User: The target is an S24 family peptidase from Pasteurellaceae. Its site mixes greasy side chains on strands with loops rich in charged and polar groups. How does a helical minibinder cover the first while satisfying the second?

Target sequence: MEGKVTPTTHQNSNFIASNDETFVEIEDCREVRLSAGTGAFNSDYEEINTTKIERAWLQSRRLKAKDCAIFLVSGESMYPTLKDGEEIIVDRSKRELIEGKILVLNHNGAMLVKKVQFTYNGVELISDNPSYRPLKLDAEEANSLIIIGQVVRGYRNF

Starting binder: QTEEERERIRRALHFLVIAIWLWRQLTPSERRQVARQALQLIDNLERFDESELRILLKLAVRLRRDDDEEVRQIGRQLFAQVEIAYEELRRRQ

Structure prediction before any mutation:
């Protein structure tokens, strides 16, 4: 997949789709916005940030905007597949453990981006960076994973 | 050392914010796990700033209203402790 997608905005083939329909909003999960409000408990942390993505791209992948969110990659465990600071689109409707897919998941409070491989008694969480050893989970530990979603797009800058 | 603890707290809260956002999509088992993870933070509430406590309070309100009794019980416990910590922080300012 092209690492940096030039928006296919306003191509002749997209003339029927108005400029208002070229983009659609998805949820923006790149940063936790911690508001230091001085008022009541119901402060700004309830606000939902969004960002725009090409509608045509979502349609070509049969993705729904309401299921997608953008995240930042943190750390080097998926290098070189994903680099620290890169943005990824995550499809939150895909919450199954599937070998070979890159998943965003929570394991014992830690948010991780990993691939998985099934074992006889559980799963292994696999880092593409060979400097990181697989994390071996038995069936009970695997059942405690919270799958956030599947990575479906990455953005790379050069 | 204190910076290491604050960074660990920030990472835990990052997940909890995401969990609040996804609450209706989480299964009952996942909700119980989120609740239990949040409860583990009670021992460190004195290290939280105001915005971090607000995140926990928002979560506690969600937990108290859940269909699952364990989640509701954790939510009540979390709410009480966070409210105390929040008032203490405000009094010091």
């Amino acid at each position: 997949m092209e690492g940096k997608v030039t928006p296919t905005t306003h191509q002749n083939s997209n003339f029927i789709a108005s400029n208002d329909e070229t983009f659609v909003e998805i949820e923006d999960c790149r940063e936790v916005r911690l508001s230091a409000g001085t008022g009541a408990f119901n402060s700004d942390y309830e606000e939902i940030n969004t960002t725009k993505i090409e509608r045509a791209w979502l349609q070509s992948r049969r993705l729904k905007a309401k299921d997608c969110a953008i995240f930042l990659v943190s750390g080097e465990s998926m290098y070189p597949t994903l680099k620290d600071g890169e943005e990824i689109i995550v499809d939150r409707s895909k919450r199954e453990l599937i070998e070979g897919k890159i998943l965003v998941l929570n394991h014992n409070g830690a948010m991780l981006v990993k691939k998985v491989q099934f074992t006889y008694n559980g799963v292994e969480l696999i880092s593409d960076n060979p400097s990181y050893r697989p994390l071996k989970l038995d069936a009970e530990e695997a059942n405690s994973l919270i799958i956030i979603g599947q990575v479906v797009r990455g953005y790379r800058n050069f | 050392q204190t910076e290491e603890e604050r960074e660990r707290i920030r990472r835990a809260l990052h997940f909890l914010v995401i969990a609040i956002w996804l609450w209706r999509q989480l299964t009952p088992s996942e909700r119980r796990q989120v609740a239990r993870q949040a409860l583990q933070l009670i021992d460190n509430l004195e290290r939280f700033d105001e915005s971090e406590l607000r995140i926990l309070l928002k979560l506690a309100v969600r937990l108290r209203r859940d269909d699952d009794e364990e989640v509701r019980q954790i939510g009540r416990q979390l709410f009480a402790q966070v409210e105390i910590a929040y008032e203490e922080l405000r009094r010091r300012q």

Advisor: It has to bury nonpolar surface without stranding polar groups that give up their water. The starting binder lays Phe15 and Ile18, on helix 1, against the target's Met111. Helix 2 offers Glu30 and Gln37 to the target's Arg95 and Asn106, and helix 3 rests on the target's Phe41 loop. All structures and outcomes here are computed, and no experiment supports them.

User: What does the replacement E52F do?

Advisor: It ranks about level with the start, which remains the running best. On binder helix 3, neither Glu52 nor Phe52 holds a steady target contact. The pose shifts, bringing binder Gln37 against target Gly109 and parting binder Ile55 from target Leu34.

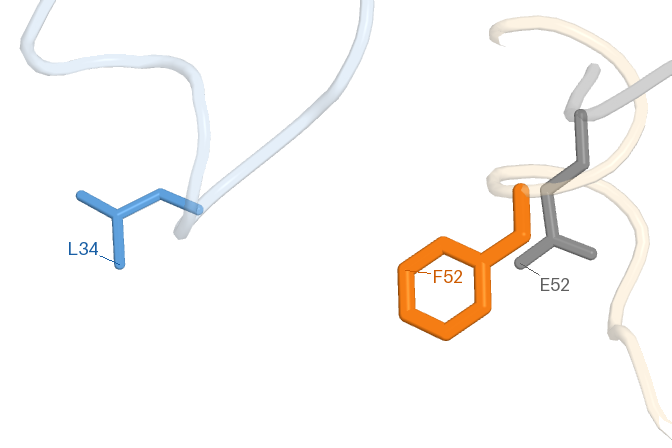
E52F near target Leu34, with the old side chain gray, the new one orange and target residues blue. Only one of the repeated predictions is pictured each time, with dashes for its possible hydrogen bonds; only those that persist from model to model count as bonds in the text.

User: And L22E+Q25E, on helix 1?

Advisor: The modelled interface deteriorates. Binder Leu22 lies against target Arg92, and Gln25 makes a backbone hydrogen bond with target Arg95. Acids might seem suited to those arginines, but the variant has no reliable pose, and neither replacement can be blamed alone.

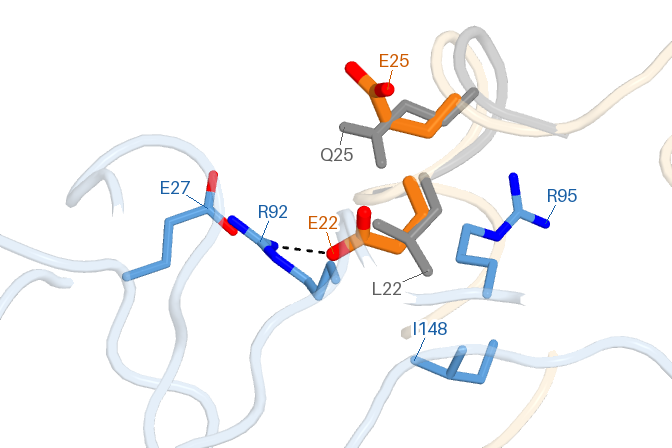
L22E+Q25E with target Glu27, Arg92, Arg95 and Ile148.

User: How does I18M+R54F fare?

Advisor: It is expected to reduce affinity. Binder Ile18 nestles against target Phe71 and Met111, while Arg54 rests on target Phe41 and hydrogen-bonds to the backbone of target Gly37. Phenylalanine cannot donate that bond, and methionine is floppier than isoleucine. Either could matter, but the variant's placement is uncertain.

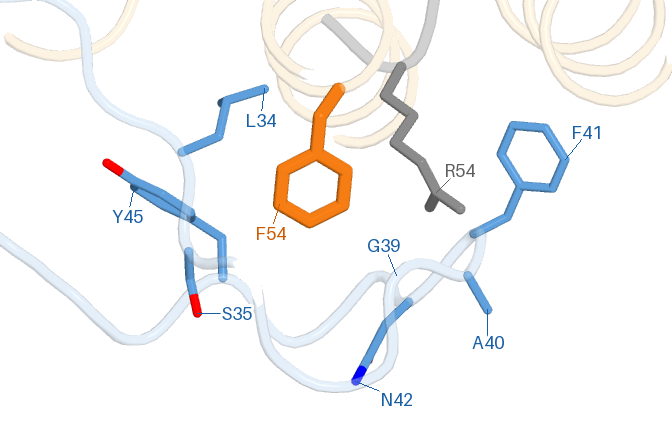
R54F with target Leu34, Ala40, Phe41 and Tyr45.

User: What about Q37N?

Advisor: The predicted effect is negative. Binder Gln37 hydrogen-bonds to target Asn106. Asparagine keeps the amide but is a carbon shorter, so it may fall short, though no dependable pose confirms this.

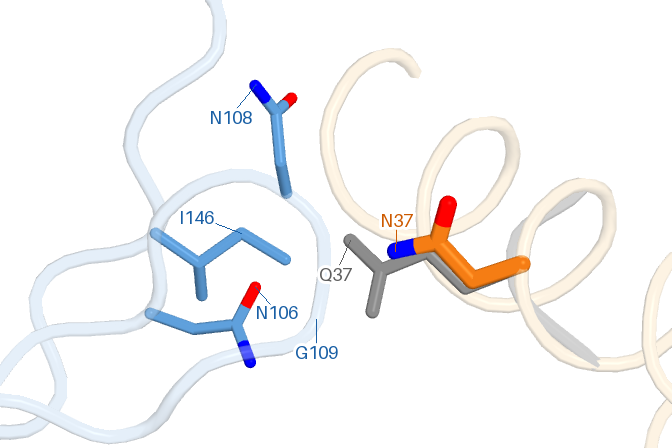
Q37N laid onto the earlier design's pose, with target Asn106, Asn108, Gly109 and Ile146.

User: What comes of V17T+L26F?

Advisor: The ranking hardly moves, so the start stays. Binder Val17 touches target Val32, and Leu26, in a loop, grazes target Arg95 and Ile146. The variant's pose is too uncertain to show what the hydroxyl or the ring does.

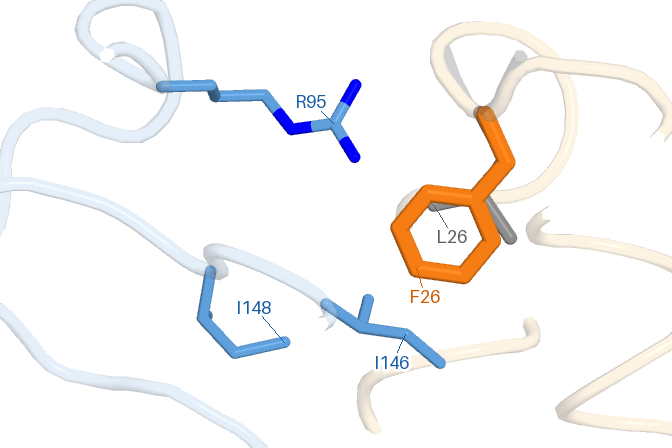
L26F with target Arg95, Ile146 and Ile148.

User: What happens with W21R?

Advisor: The modelled interface improves greatly, and this becomes the running best. On binder helix 1, Trp21 lies against target Ile48, whereas Arg21 forms a salt bridge with target Glu27. A long cation probably suits this acidic stretch better than an indole. The pose also shifts: binder Phe15 gains target Ile146 and Ile18 gains target Ile148, while binder Tyr86 leaves target Phe41.

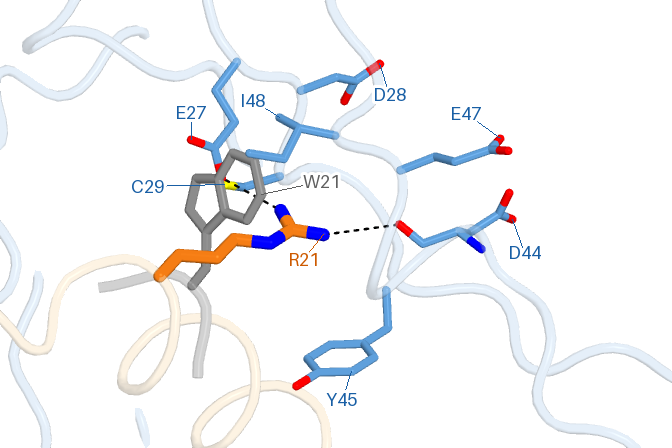
W21R with target Glu27, Asp28, Asp44 and Ile48.

User: With Arg21 in place, what does F15L do?

Advisor: It ranks far lower. Binder Phe15 spreads over target Asn106, Ile146 and Ile148, and with leucine no convincing pose emerges. Leucine is also greasy, so the ring's size and flatness seem to matter.

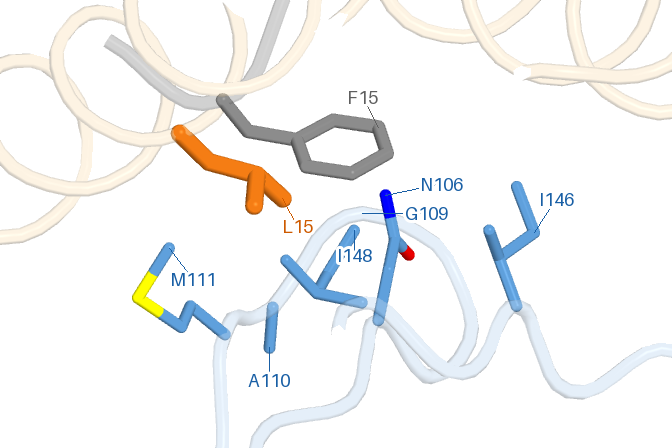
F15L with target Asn106, Met111, Ile146 and Ile148.

User: And R11N?

Advisor: It is expected to enhance affinity and joins Arg21 in the running best. Arg11, on binder helix 1, has no lasting partner. Asn11 sits against target Met111 and hydrogen-bonds to its backbone, which a short amide seems well sized to do. As the pose adjusts, binder His14 also meets Met111, and binder Leu22 loses target Ile148.

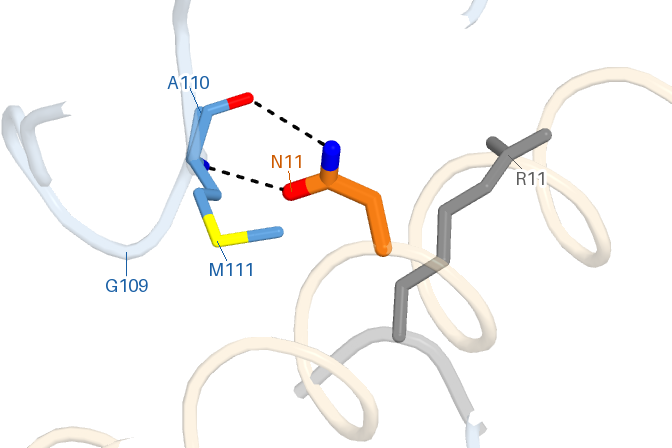
R11N with target Gly109, Ala110 and Met111.

User: How does F15E compare?

Advisor: The predicted effect is strongly negative. Binder Phe15 now covers target Met111 as well as Asn106, Ile146 and Ile148, and the glutamate variant cannot be placed with confidence. Like leucine, glutamate lacks the broad ring, and it would also bring charge onto a mostly greasy patch.

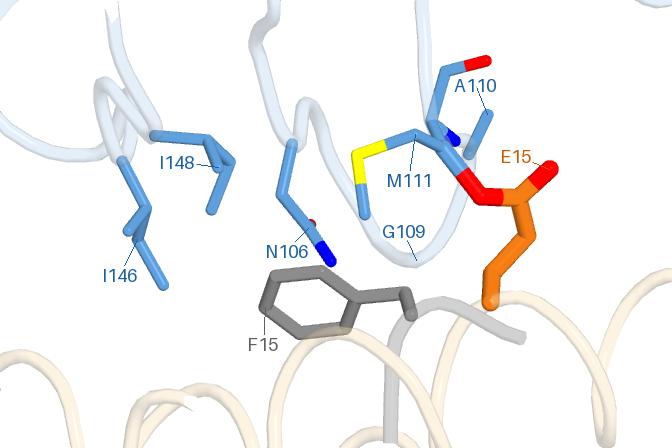
F15E with target Asn106, Met111, Ile146 and Ile148.

User: What does the next round, E30D, give?

Advisor: It is expected to hurt. Binder Glu30 forms a salt bridge with target Arg95 and leans on target Ile146. Asp30 keeps only the Ile146 contact, presumably for lack of reach. In the shifted pose, binder Ile20 and Lys58 settle on target Tyr45, but binder His14 loses its hydrogen bond to the backbone of target Cys29, and Ile55 leaves target Leu34.

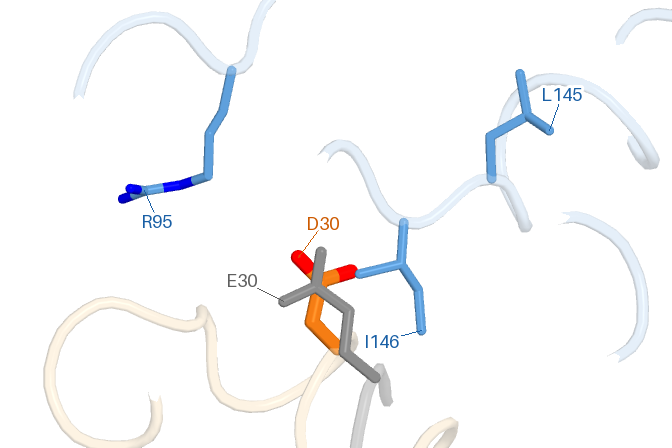
E30D with target Arg95, Leu145 and Ile146.

User: What about N11E+L26Y?

Advisor: The modelled interface deteriorates sharply. Binder Glu11 only brushes target Gly109 and Ala110, giving up Asn11's hold on Met111. Tyr26 rests on target Arg95, which Leu26 merely skims. The pose moves, and binder His14 and Arg21 lose hydrogen bonds to the target's backbone. Losing the amide is a plausible cause, but tyrosine may share the blame.

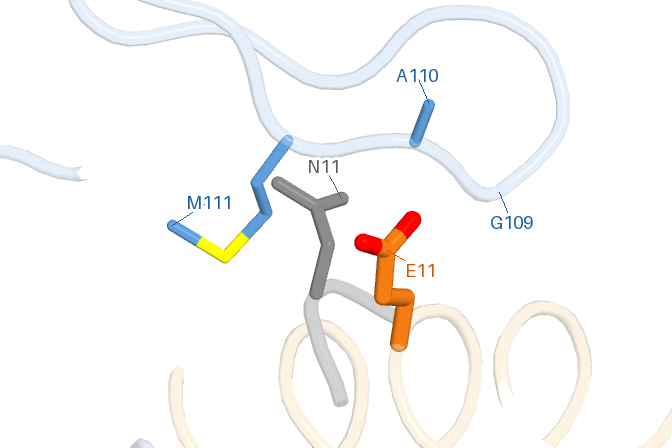
N11E with target Gly109, Ala110 and Met111.

User: What does R21W do in the current setting?

Advisor: It ranks lower. Binder Arg21 here forms salt bridges with target Glu27 and Glu46 and hydrogen-bonds to the backbone of target Asp28. Trp21 lies against target Cys29, Glu46 and Ile48 and hydrogen-bonds to Glu46, but cannot pair charges. Both directions of this swap suggest that positive charge is worth more here than packing.

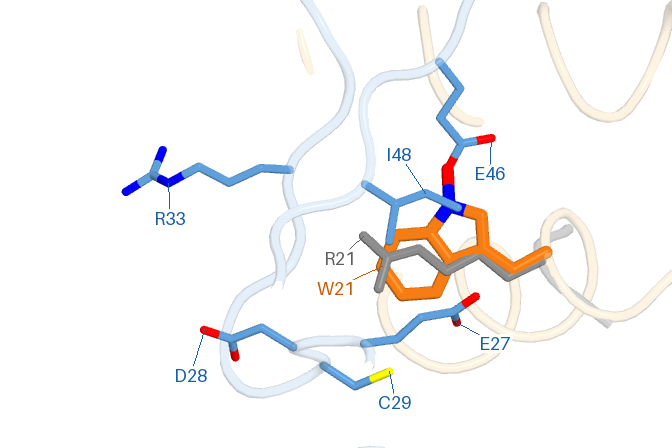
R21W with target Glu27, Asp28, Cys29, Glu46 and Ile48.

User: And I20V?

Advisor: The predicted effect is neutral, and Ile20 stays. On binder helix 1, Ile20 just grazes target Glu46, and Val20 just grazes target Tyr45, so the lost carbon probably contributes little.

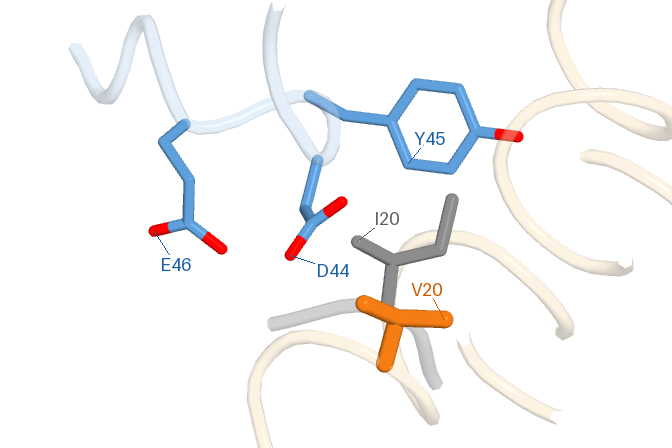
I20V with target Asp44, Tyr45 and Glu46.

User: How does L13F+K58N turn out?

Advisor: Expected affinity is about unchanged, and neither is kept. Binder Phe13 settles on target Val32, which Leu13 hardly reaches. On helix 3, Lys58 lies along target Leu34 and hydrogen-bonds to the backbone of target Tyr45, while Asn58 only skims that loop. A gain may offset a loss, or both may be minor.

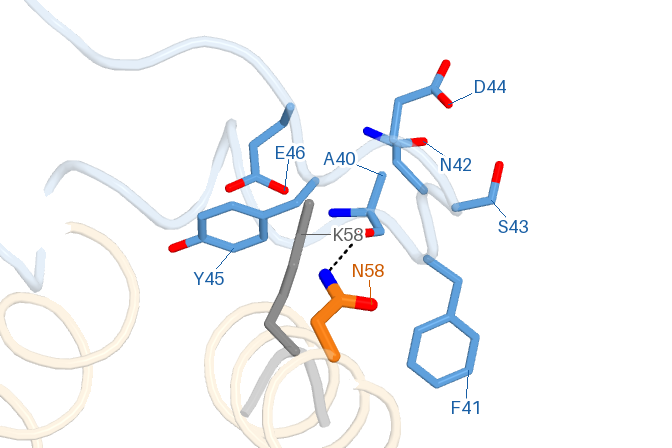
K58N with the target loop from Ala40 to Glu46.

User: What does Q1M+L22D bring?

Advisor: It is expected to help, and both replacements enter the running best. Binder position 1 has no steady target contact either way. Asp22 keeps Leu22's packing against target Arg92 and adds a salt bridge to it, although binder Ile18 loses target Ile148 and Arg21 loses its bond to target Asp28. The new bridge is the likelier cause, but it is not isolated. Since L22E+Q25E ranks lower in an earlier setting, charge alone may not suffice.

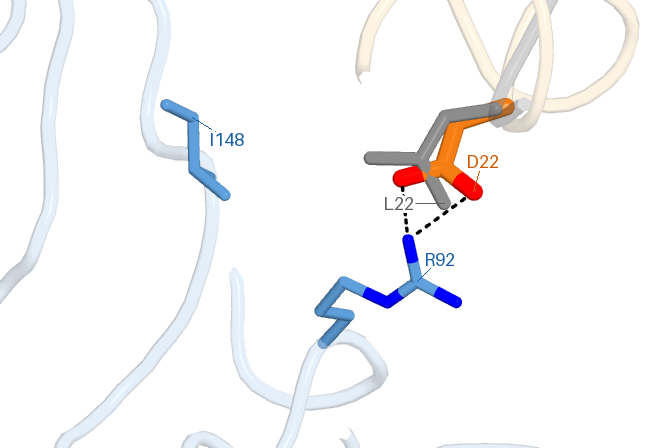
L22D with target Arg92 and Ile148.

User: And H14F?

Advisor: The predicted effect is negative. Binder His14 touches target Val32 and Met111 and hydrogen-bonds to the backbone of Cys29. Phe14 adds packing on target Arg33 and Phe71 but cannot make that bond. The pose shifts, separating binder Ile18 from Met111 and Arg21 from target Glu46. The extra packing apparently does not repay those losses.

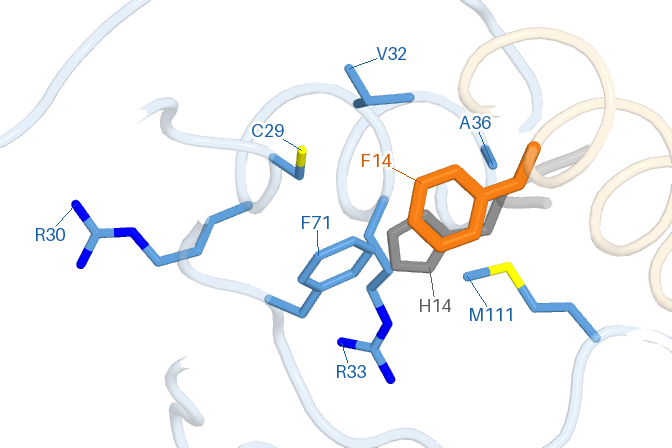
H14F with target Cys29, Val32, Arg33, Phe71 and Met111.

User: What about Q25M+K58Q?

Advisor: The modelled interface holds steady, and neither is kept. Binder Met25 retains Gln25's hydrogen bond with target Arg95, which uses the backbone. Gln58 stays on target Leu34 but drops Lys58's bonds to the backbone of target Ser43, Asp44 and Tyr45, and binder Arg65 loses its salt bridge with Asp44. These contacts do not explain the level outcome.

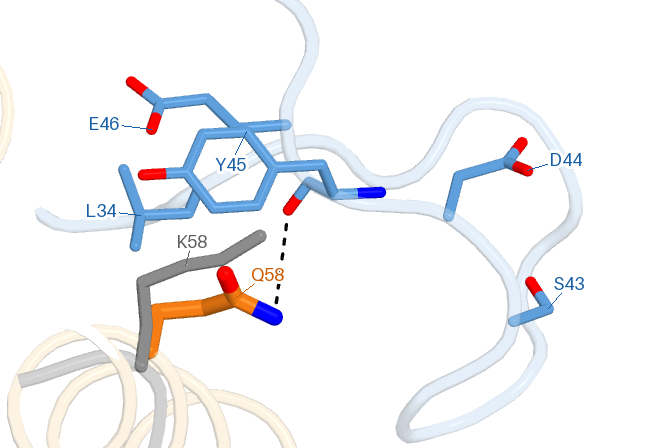
K58Q with target Leu34, Ser43, Asp44 and Tyr45.

User: Which design is best overall?

Advisor: The one carrying Q1M+R11N+W21R+L22D, which ranks far higher than the start and has a confidently predicted interface.

Final binder: MTEEERERIRNALHFLVIAIRDWRQLTPSERRQVARQALQLIDNLERFDESELRILLKLAVRLRRDDDEEVRQIGRQLFAQVEIAYEELRRRQ

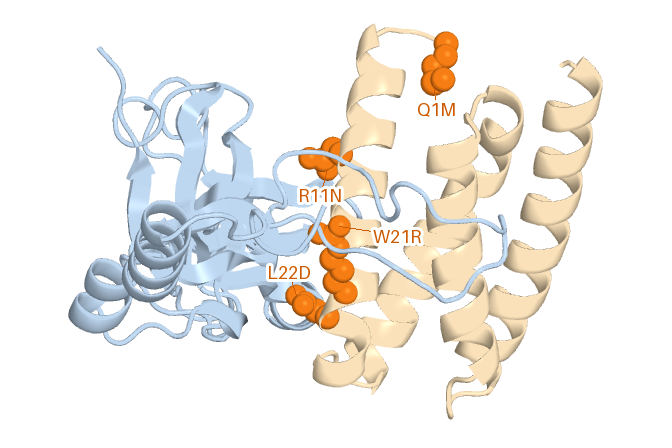
The whole final complex, with the target pale blue, the binder pale orange and side chains that differ from the start as orange spheres.

User: So what does this target want from a binder?

Advisor: The predictions favor a greasy centre on binder helix 1, with Phe15 over target Asn106, Met111, Ile146 and Ile148, and Ile18 beside it. Around that centre they favor polar side chains that fit their partners: Asn11 and His14 for the target's backbone, Arg21 for its acidic stretch and, less certainly, Asp22 for target Arg92. Helix 2 does better with the longer Glu30 and Gln37, which reach target Arg95 and Asn106. Helix 3 covers target Phe41 and Leu34, though its position 58 appears tolerant.

They disfavor replacing the ring at binder position 15 with leucine or glutamate, shortening positions 30 or 37, and trading His14's hydrogen bond or Arg21's charge for more aromatic packing.